The binder covered a mostly helical surface on the CRIC domain of the human CNK3/IPCEF1 fusion protein, where nonpolar side chains lay among charged and polar ones. It was a minibinder of 68 residues that met the target mainly through its first two helices, with further contacts from the third.

Target sequence: NMKNLVLKLRASSHNLQNYISSRRKSPAYDGNTSRKAPNEFLTSVVELIGAAKALLAWLDRAPFTGITDFSVTKNKIIQLCLDLTTTVQKDCFVA

Starting binder: SFEEINRALDEIEEEAEAVEEEGTAGSVLRFLEKIVDFLRLAKAILGRAILEDEELAIYFLGPEALNN

Predicted structure:
Amino acid sequence: NMKNLVLKLRASSHNLQNYISSRRKSPAYDGNTSRKAPNEFLTSVVELIGAAKALLAWLDRAPFTGITDFSVTKNKIIQLCLDLTTTVQKDCFVA
Amino acid sequence: SFEEINRALDEIEEEAEAVEEEGTAGSVLRFLEKIVDFLRLAKAILGRAILEDEELAIYFLGPEALNN
Repeated sequence: NMKNLVLKLRASSHNLQNYISSRRKSPAYDGNTSRKAPNEFLTSVVELIGAAKALLAWLDRAPFTGITDFSVTKNKIIQLCLDLTTTVQKDCFVA
Repeated sequence: SFEEINRALDEIEEEAEAVEEEGTAGSVLRFLEKIVDFLRLAKAILGRAILEDEELAIYFLGPEALNN
């Protein structure tokens, strides 16, 4: 459902903005919960990736599979999701 | 910026409504292009937040920063 996708994107953006604002105020303030702060950031990225994957799955069921313009744009989305996933997974290795 | 992300979300909502009303290939393509724009902004904001905060930069980019 496209509405659910948009809601997830809005929620993830809100969480990301809150995290960045919290870091600006006091990095040492959140030092004891630094792993929790990265979790909110990571959750936002994972939800965004999941929403994009759900959209691609929806398009695979549509009668639009023969339209080449969708293939180019779908590949762009796949590449961006891969970039985000790589960033998130490296955090897990270091921590 | 935050303003750009919020505007991109508004545009995504508008195009989602258009897809529900029209269901045309054109409306779907515009929706996908707004998703691409949003993802590019999110990636840029993620990268800037990590670089602006030295502790996050060491955490995320330390041993693997040169992998790209």

All structures and binding outcomes described here were predicted by computation, and none was measured. At each step a script mutated the best design so far, called the incumbent. Target residues are identified as such, and all others belong to the binder.

## Step 1: A16P, A25P, D53N

A16 in helix 1 rested on target M2, A25 in helix 2 grazed target F64, I67 and F70, and the loop residue D53 formed a salt bridge with target R23. With all three mutated, computed binding went down sharply. No reliable bound arrangement emerged. Proline lacks the amide hydrogen that helical bonding needs, so distorted helices were a plausible cause, as was the lost charge.

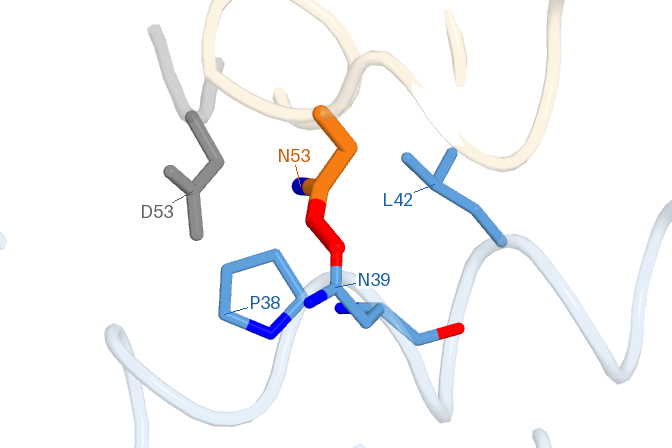
D53N near target P38, N39 and L42, with the old binder overlaid on the new pose, the old side chain gray, the new one orange and target residues blue. The close-ups each come from a single predicted structure, whose polar contacts are dashed; the text goes by what most predictions agree on, which may be fewer bonds.

## Step 2: N6D, K43A, I45S, D53N

N6 in helix 1 hydrogen-bonded to target Q17. In helix 2, K43 paired with target D83 and I45 brushed target I20, while D53 beyond it paired with target R23. The mutant was far inferior by the score and could not be placed with confidence. Removing charged partners probably contributed, although no single mutation could be blamed.

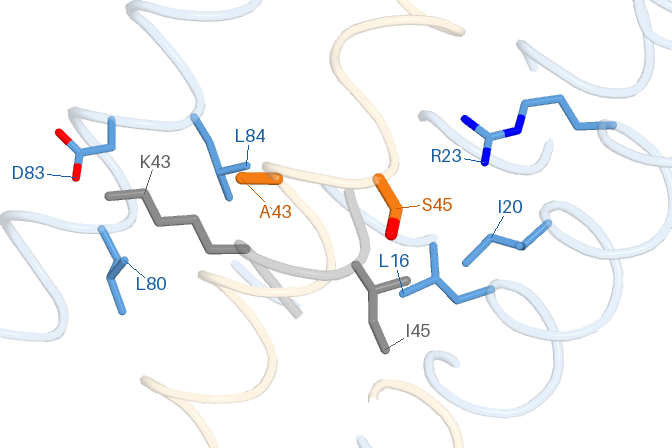
K43A and I45S, with target residues including I20, D83 and L84.

## Step 3: F38W, D53Y, Y59V, F60R

F38 in helix 2 lay against target L9 and L48, and D53 bridged to target R23. In helix 3, Y59 skimmed target R35 and F60 met target F41. The modelled interface deteriorated, leaving the binder's position uncertain. Crowding by tryptophan, a missing salt bridge or a charge facing nonpolar surface could each have been responsible.

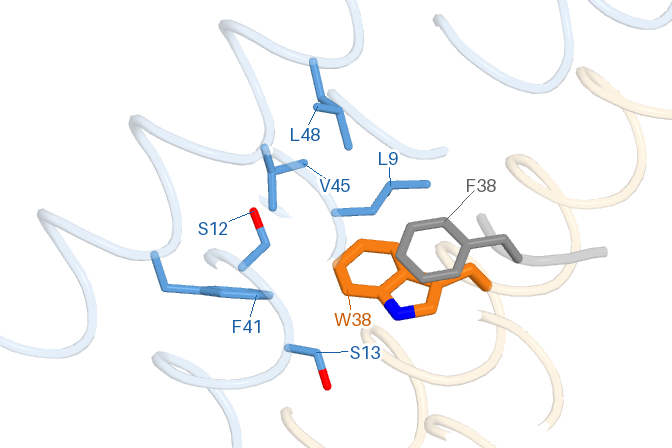
F38W among target L9, S12, S13, F41, V45 and L48.

## Step 4: T24Y

T24, in the loop between the first two helices, made only glancing contact with target F64. With tyrosine there, computed binding was essentially unchanged, and the incumbent stayed. The ring engaged target F64 no more than threonine had, suggesting that extra bulk here offered little.

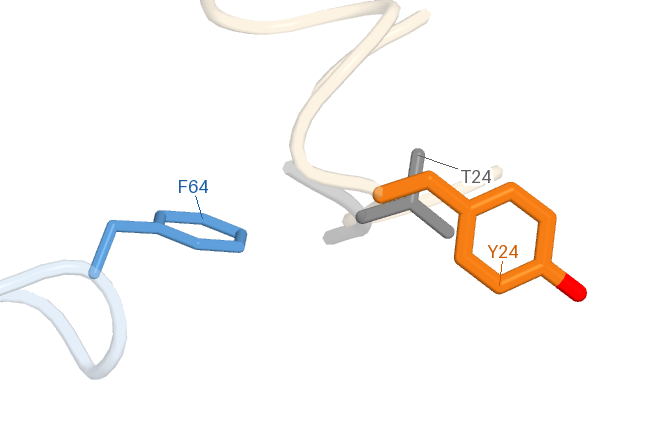
T24Y beside target F64.

## Step 5: A25W

A25 lay at the fringe of target F64, I67 and F70. Its tryptophan mutant was inferior by the score, with no dependable docking. Although those neighbors were nonpolar, the space may have been too tight for so large a ring.

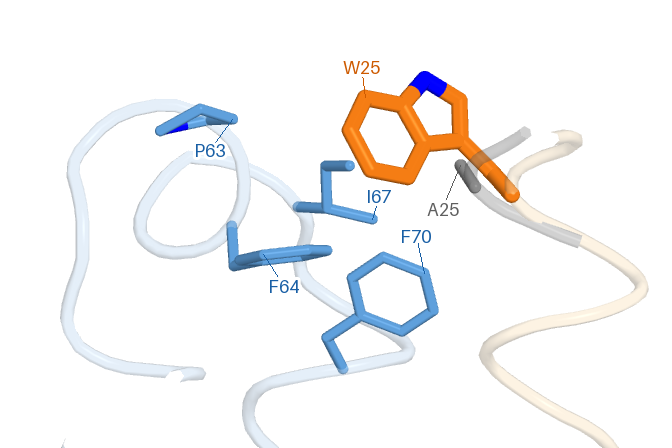
A25W with target P63, F64, I67 and F70.

## Step 6: N6D, K43A, A65E

N6 bonded to target Q17 and K43 to target D83, whereas A65 in helix 4 had no lasting partner. Computed binding went down, and the complex was too uncertain to read. As in step 2, the loss of the lysine's salt bridge was a reasonable but unisolated suspect.

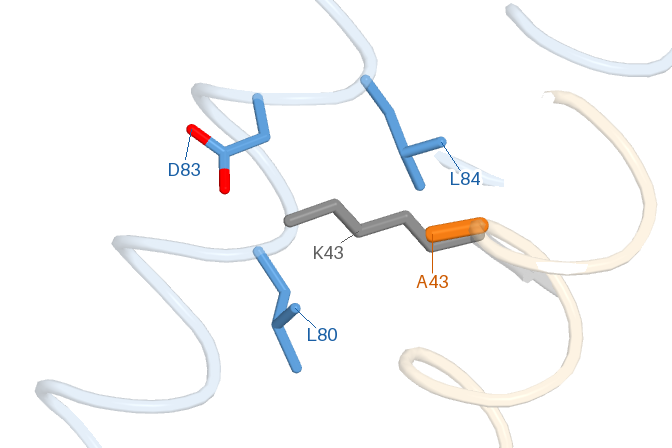
K43A opposite target L80, D83 and L84.

## Step 7: E20Y

E20, late in helix 1, leaned on target M2. The tyrosine mutant was superior by the score and became the incumbent. Y20 held no persistent contact with the target, so the contacts did not explain the gain.

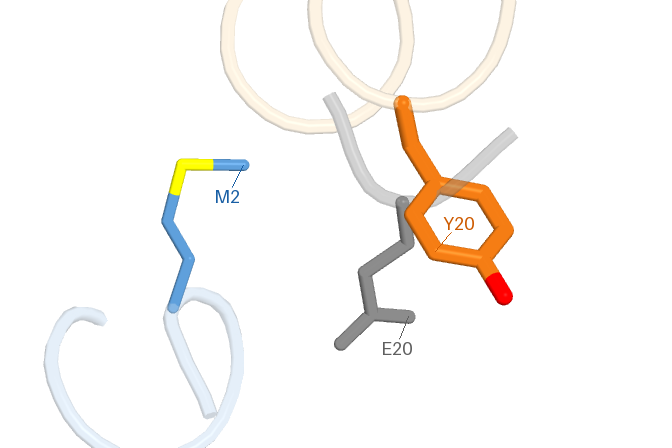
E20Y near target M2.

## Step 8: N6D

N6, the hydrogen-bond partner of target Q17, was now mutated alone. Computed binding went down slightly, and the mutation was dropped. Aspartate still bonded to target Q17, while L56 lost contact with target R23 and P38 some distance away. The cause was unclear, but so mild a penalty suggested that N6D alone did not account for steps 2 and 6.

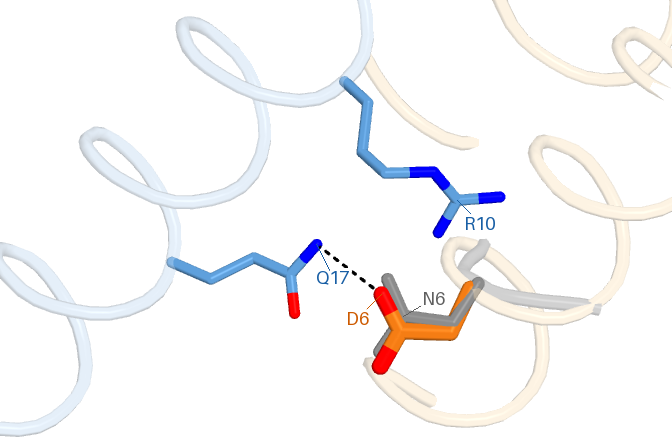
N6D with target R10 and Q17.

## Step 9: V36D, D53H, Y59R, F60R

V36 in helix 2 sat against target K76 and I77, and D53 paired with target R23. In this incumbent, Y59 touched target P38 and hydrogen-bonded to target N39, while F60 covered target F41 and V88. The modelled interface deteriorated severely, and no trustworthy placement remained. Charges are costly to strip of water, so putting them at packing positions probably hurt.

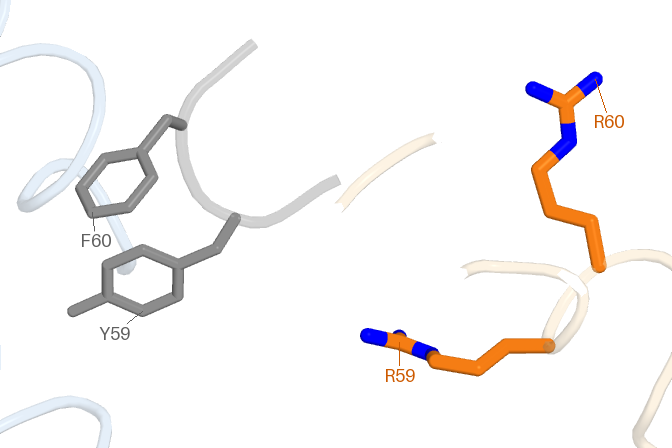
F60R and Y59R, with the old binder overlaid on the new pose and no target residue near enough to draw.

## Step 10: L9Q, E13Y, Y59K

In helix 1, binder L9 nestled against target L9 and R10, and E13 touched target V6 while pairing with target R10. Y59 met target P38 and N39. Computed binding went down steeply, without a well-defined complex. Helix 1 had given up both a nonpolar side chain and a complementary charge, a likely cost that could not be separated from that of Y59K.

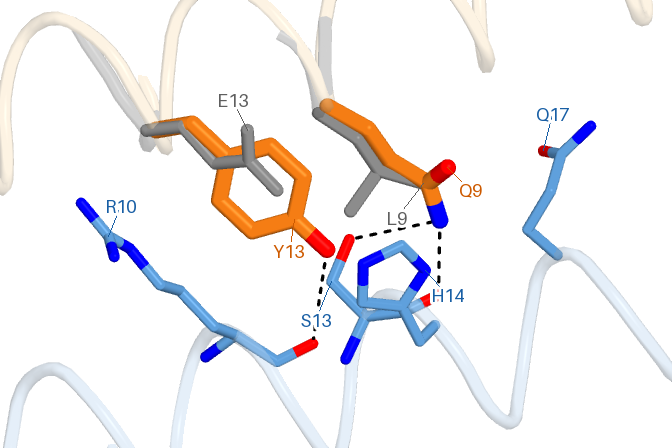
L9Q and E13Y near target R10, S13, H14 and Q17, with the old binder overlaid on the new pose.

## Step 11: N6S, E17D, L29K, K43M

N6 bonded to target Q17, E17 in helix 1 paired with target K3, L29 in helix 2 touched target F70, and K43 lay along target D83 and L84. The mutant was far inferior by the score, and its binding geometry was unresolved. The shorter side chains may have fallen short of their partners, and methionine could not replace the salt bridge to target D83.

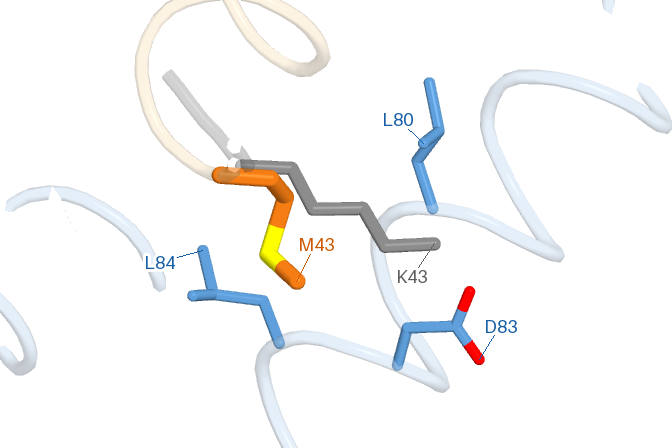
K43M with target L80, D83 and L84.

## Step 12: D10Q, L29K, L32V

D10 in helix 1 formed a salt bridge with target R10. L29 touched target F70, and L32, a turn further along helix 2, fitted among target L59, F70, T73 and I77. Computed binding held about level, so the incumbent remained. Q10 let go of the target and V32 reached only target L59 and T73, but K29 paired with target D69. Gains and losses may have canceled, and L29K looked less likely to have caused the drop in step 11 by itself.

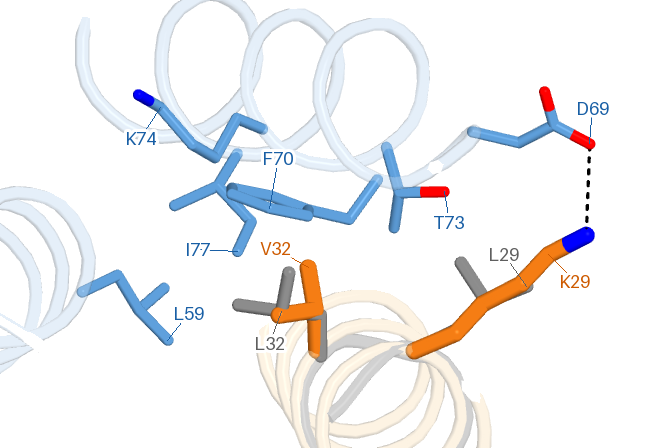
L32V and L29K, with target residues including L59, D69, F70 and T73.

## Step 13: Y59F

Y59 rested on target P38 and hydrogen-bonded to target N39. Removing its hydroxyl left the design roughly equal by the score, and the mutation was not kept. Phenylalanine retained the packing without the hydrogen bond, which therefore seemed to contribute little.

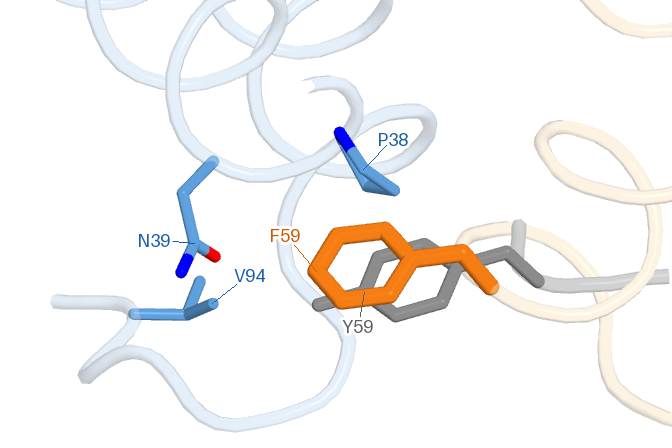
Y59F beside target P38, N39 and V94.

## Step 14: R7E, Y20E, L32M, A42E

R7 and Y20 in helix 1 had no stable target partners. L32 sat among target L59, F70, T73 and I77, and A42 in helix 2 scarcely reached target L48. The modelled interface improved, and all four mutations were carried forward, undoing step 7.

The restored E20 touched target M2 and K3, while E7 stayed clear of the target. M32 exchanged contact with target I77 for target K74, and E42 pressed against target L48 and hydrogen-bonded to target S13. Flexible methionine may have fitted better, and glutamate may have filled space that alanine left empty, but their shares were not separated.

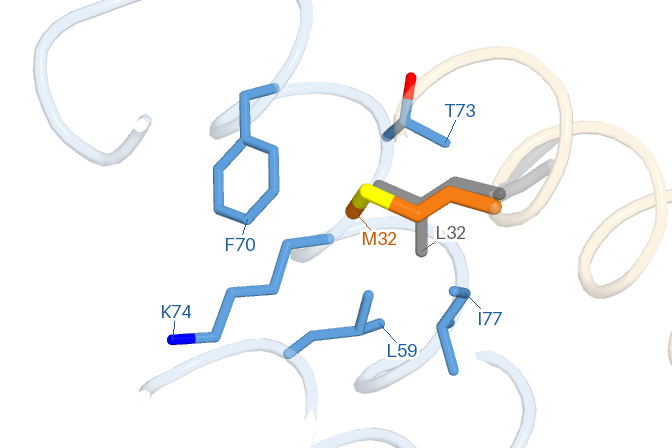
L32M among target L59, F70, T73, K74 and I77.

## Step 15: L56F

L56 in helix 3 was tucked against target Y19, P38 and F41. With phenylalanine in its place, computed binding went down greatly. The ring met target Y19 and R23 but lost target P38 and F41, and helix 1 shed contacts with target M2 and K3. The site apparently suited a branched leucine better than a broad, flat ring, which may have shifted the whole binder.

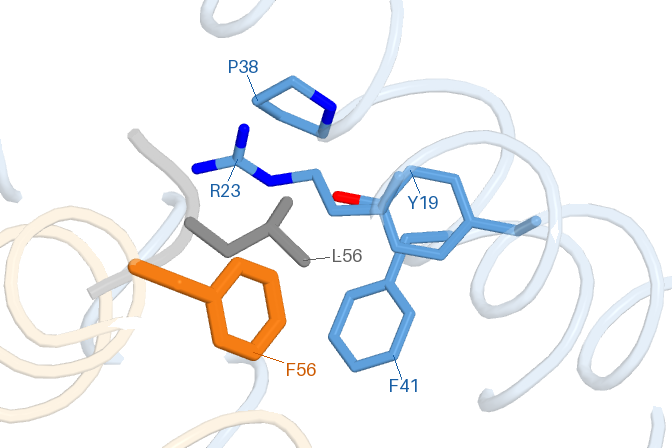
L56F with target Y19, R23, P38 and F41.

## Step 16: I45L, G47I, E54P

I45 only brushed target I20, and neither G47 in helix 2 nor E54 at the start of helix 3 had a regular partner. The mutant was superior by the score and replaced the incumbent. L45 settled onto target I20, I47 grazed target T87, and P54 lay against target Y29. Nearby, I58 gained contacts with target T33 and R35. Better packing was one possible reason and greater rigidity another, since replacing glycine tends to steady a helix and proline often suits its first turn.

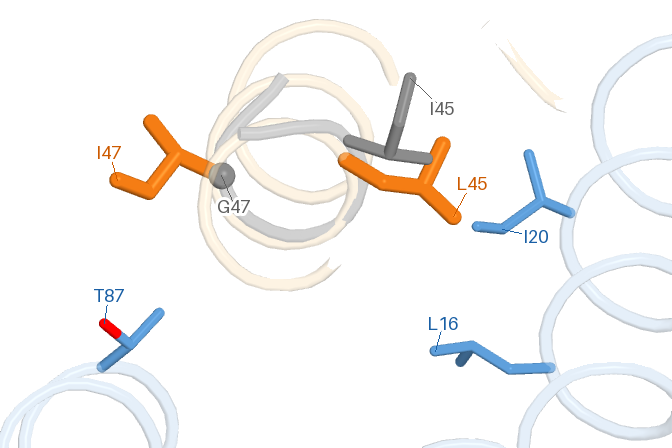
I45L and G47I with target L16, I20 and T87.

## Step 17: M32L, E42A, P54E

Three positions reverted to their starting residues. M32 had touched target L59, F70, T73 and K74, E42 had engaged target S13 and L48, and P54 had met target Y29. The modelled interface deteriorated markedly. L32 traded target K74 for target I77, A42 lost the hydrogen bond and most of the packing, and E54 found no partner. The replaced residues evidently mattered as a group, though not necessarily equally.

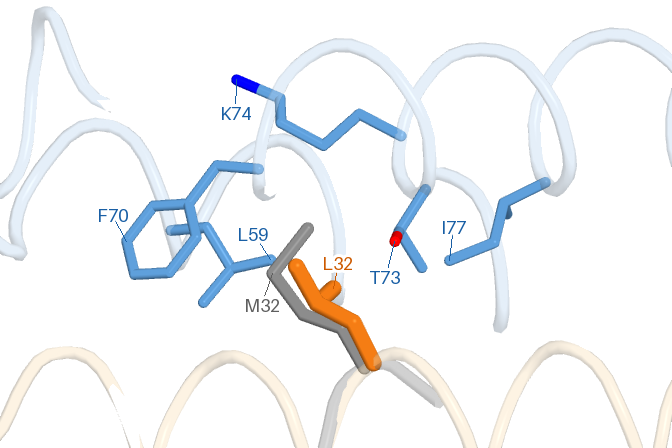
M32L among target L59, F70, T73, K74 and I77.

## Step 18: L29Q, M32L, E42A, P54E

The same reversions, at residues touching target K74, S13 and Y29 among others, were joined by mutation of L29, which lay against target D69. This design was far inferior to the incumbent by the score. Q29 touched target F70 and hydrogen-bonded to target T73, but that apparently could not offset the losses repeated from step 17.

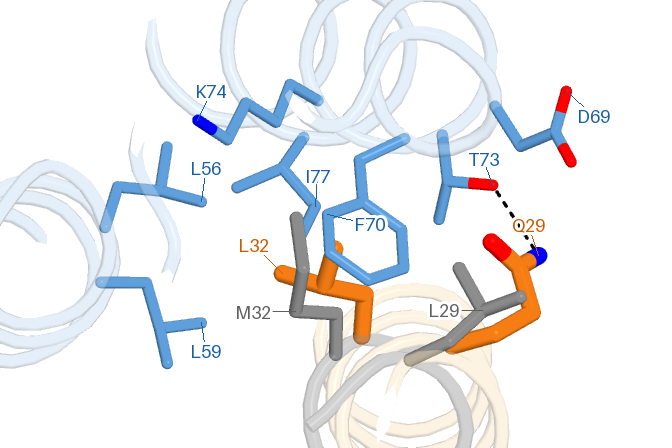
M32L and L29Q, with target residues including L59, D69, F70 and T73.

## The resulting design and its lessons

The best design came from step 16. It carried R7E, L32M, A42E, I45L, G47I and E54P, was far superior to the start by the score, and had a confidently predicted interface.

Final binder: SFEEINEALDEIEEEAEAVEEEGTAGSVLRFMEKIVDFLRLEKALLIRAILEDPELAIYFLGPEALNN

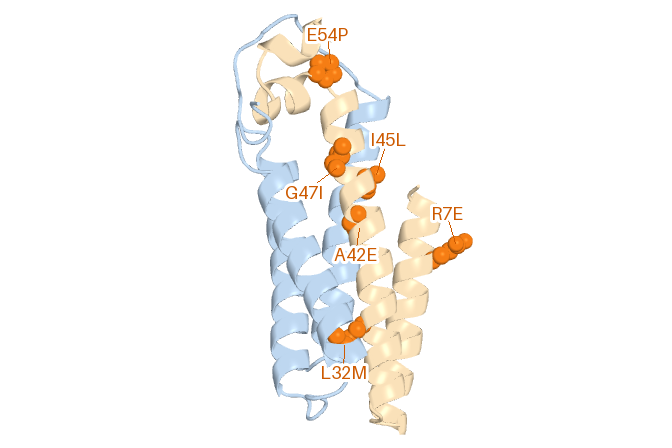
The final complex, with the target pale blue, the binder pale orange and side chains that differ from the start shown as orange spheres.

The predictions favored a nonpolar face on helix 2, where F31, M32, I35, V36, F38, L39, L45 and L46 covered the target's helices, although several of these were never varied. They favored methionine at 32, a glutamate at 42 reaching target S13, and a proline at 54 against target Y29, taken together. In helix 3 they preferred leucine to phenylalanine at 56, accepted either tyrosine or phenylalanine at 59, and retained an aromatic F60 against target F41.

Around this core, the favored designs kept N6 by target Q17 and matched charges: E13 with target R10, E17 with target K3, K43 with target D83 and D53 with target R23. Those salt bridges were tested only in combined mutations. The predictions argued against large rings at 25 and 56, and against combinations that removed those charge pairs, put proline at 16 and 25, or placed polar or charged side chains at packing positions 9, 36 and 60.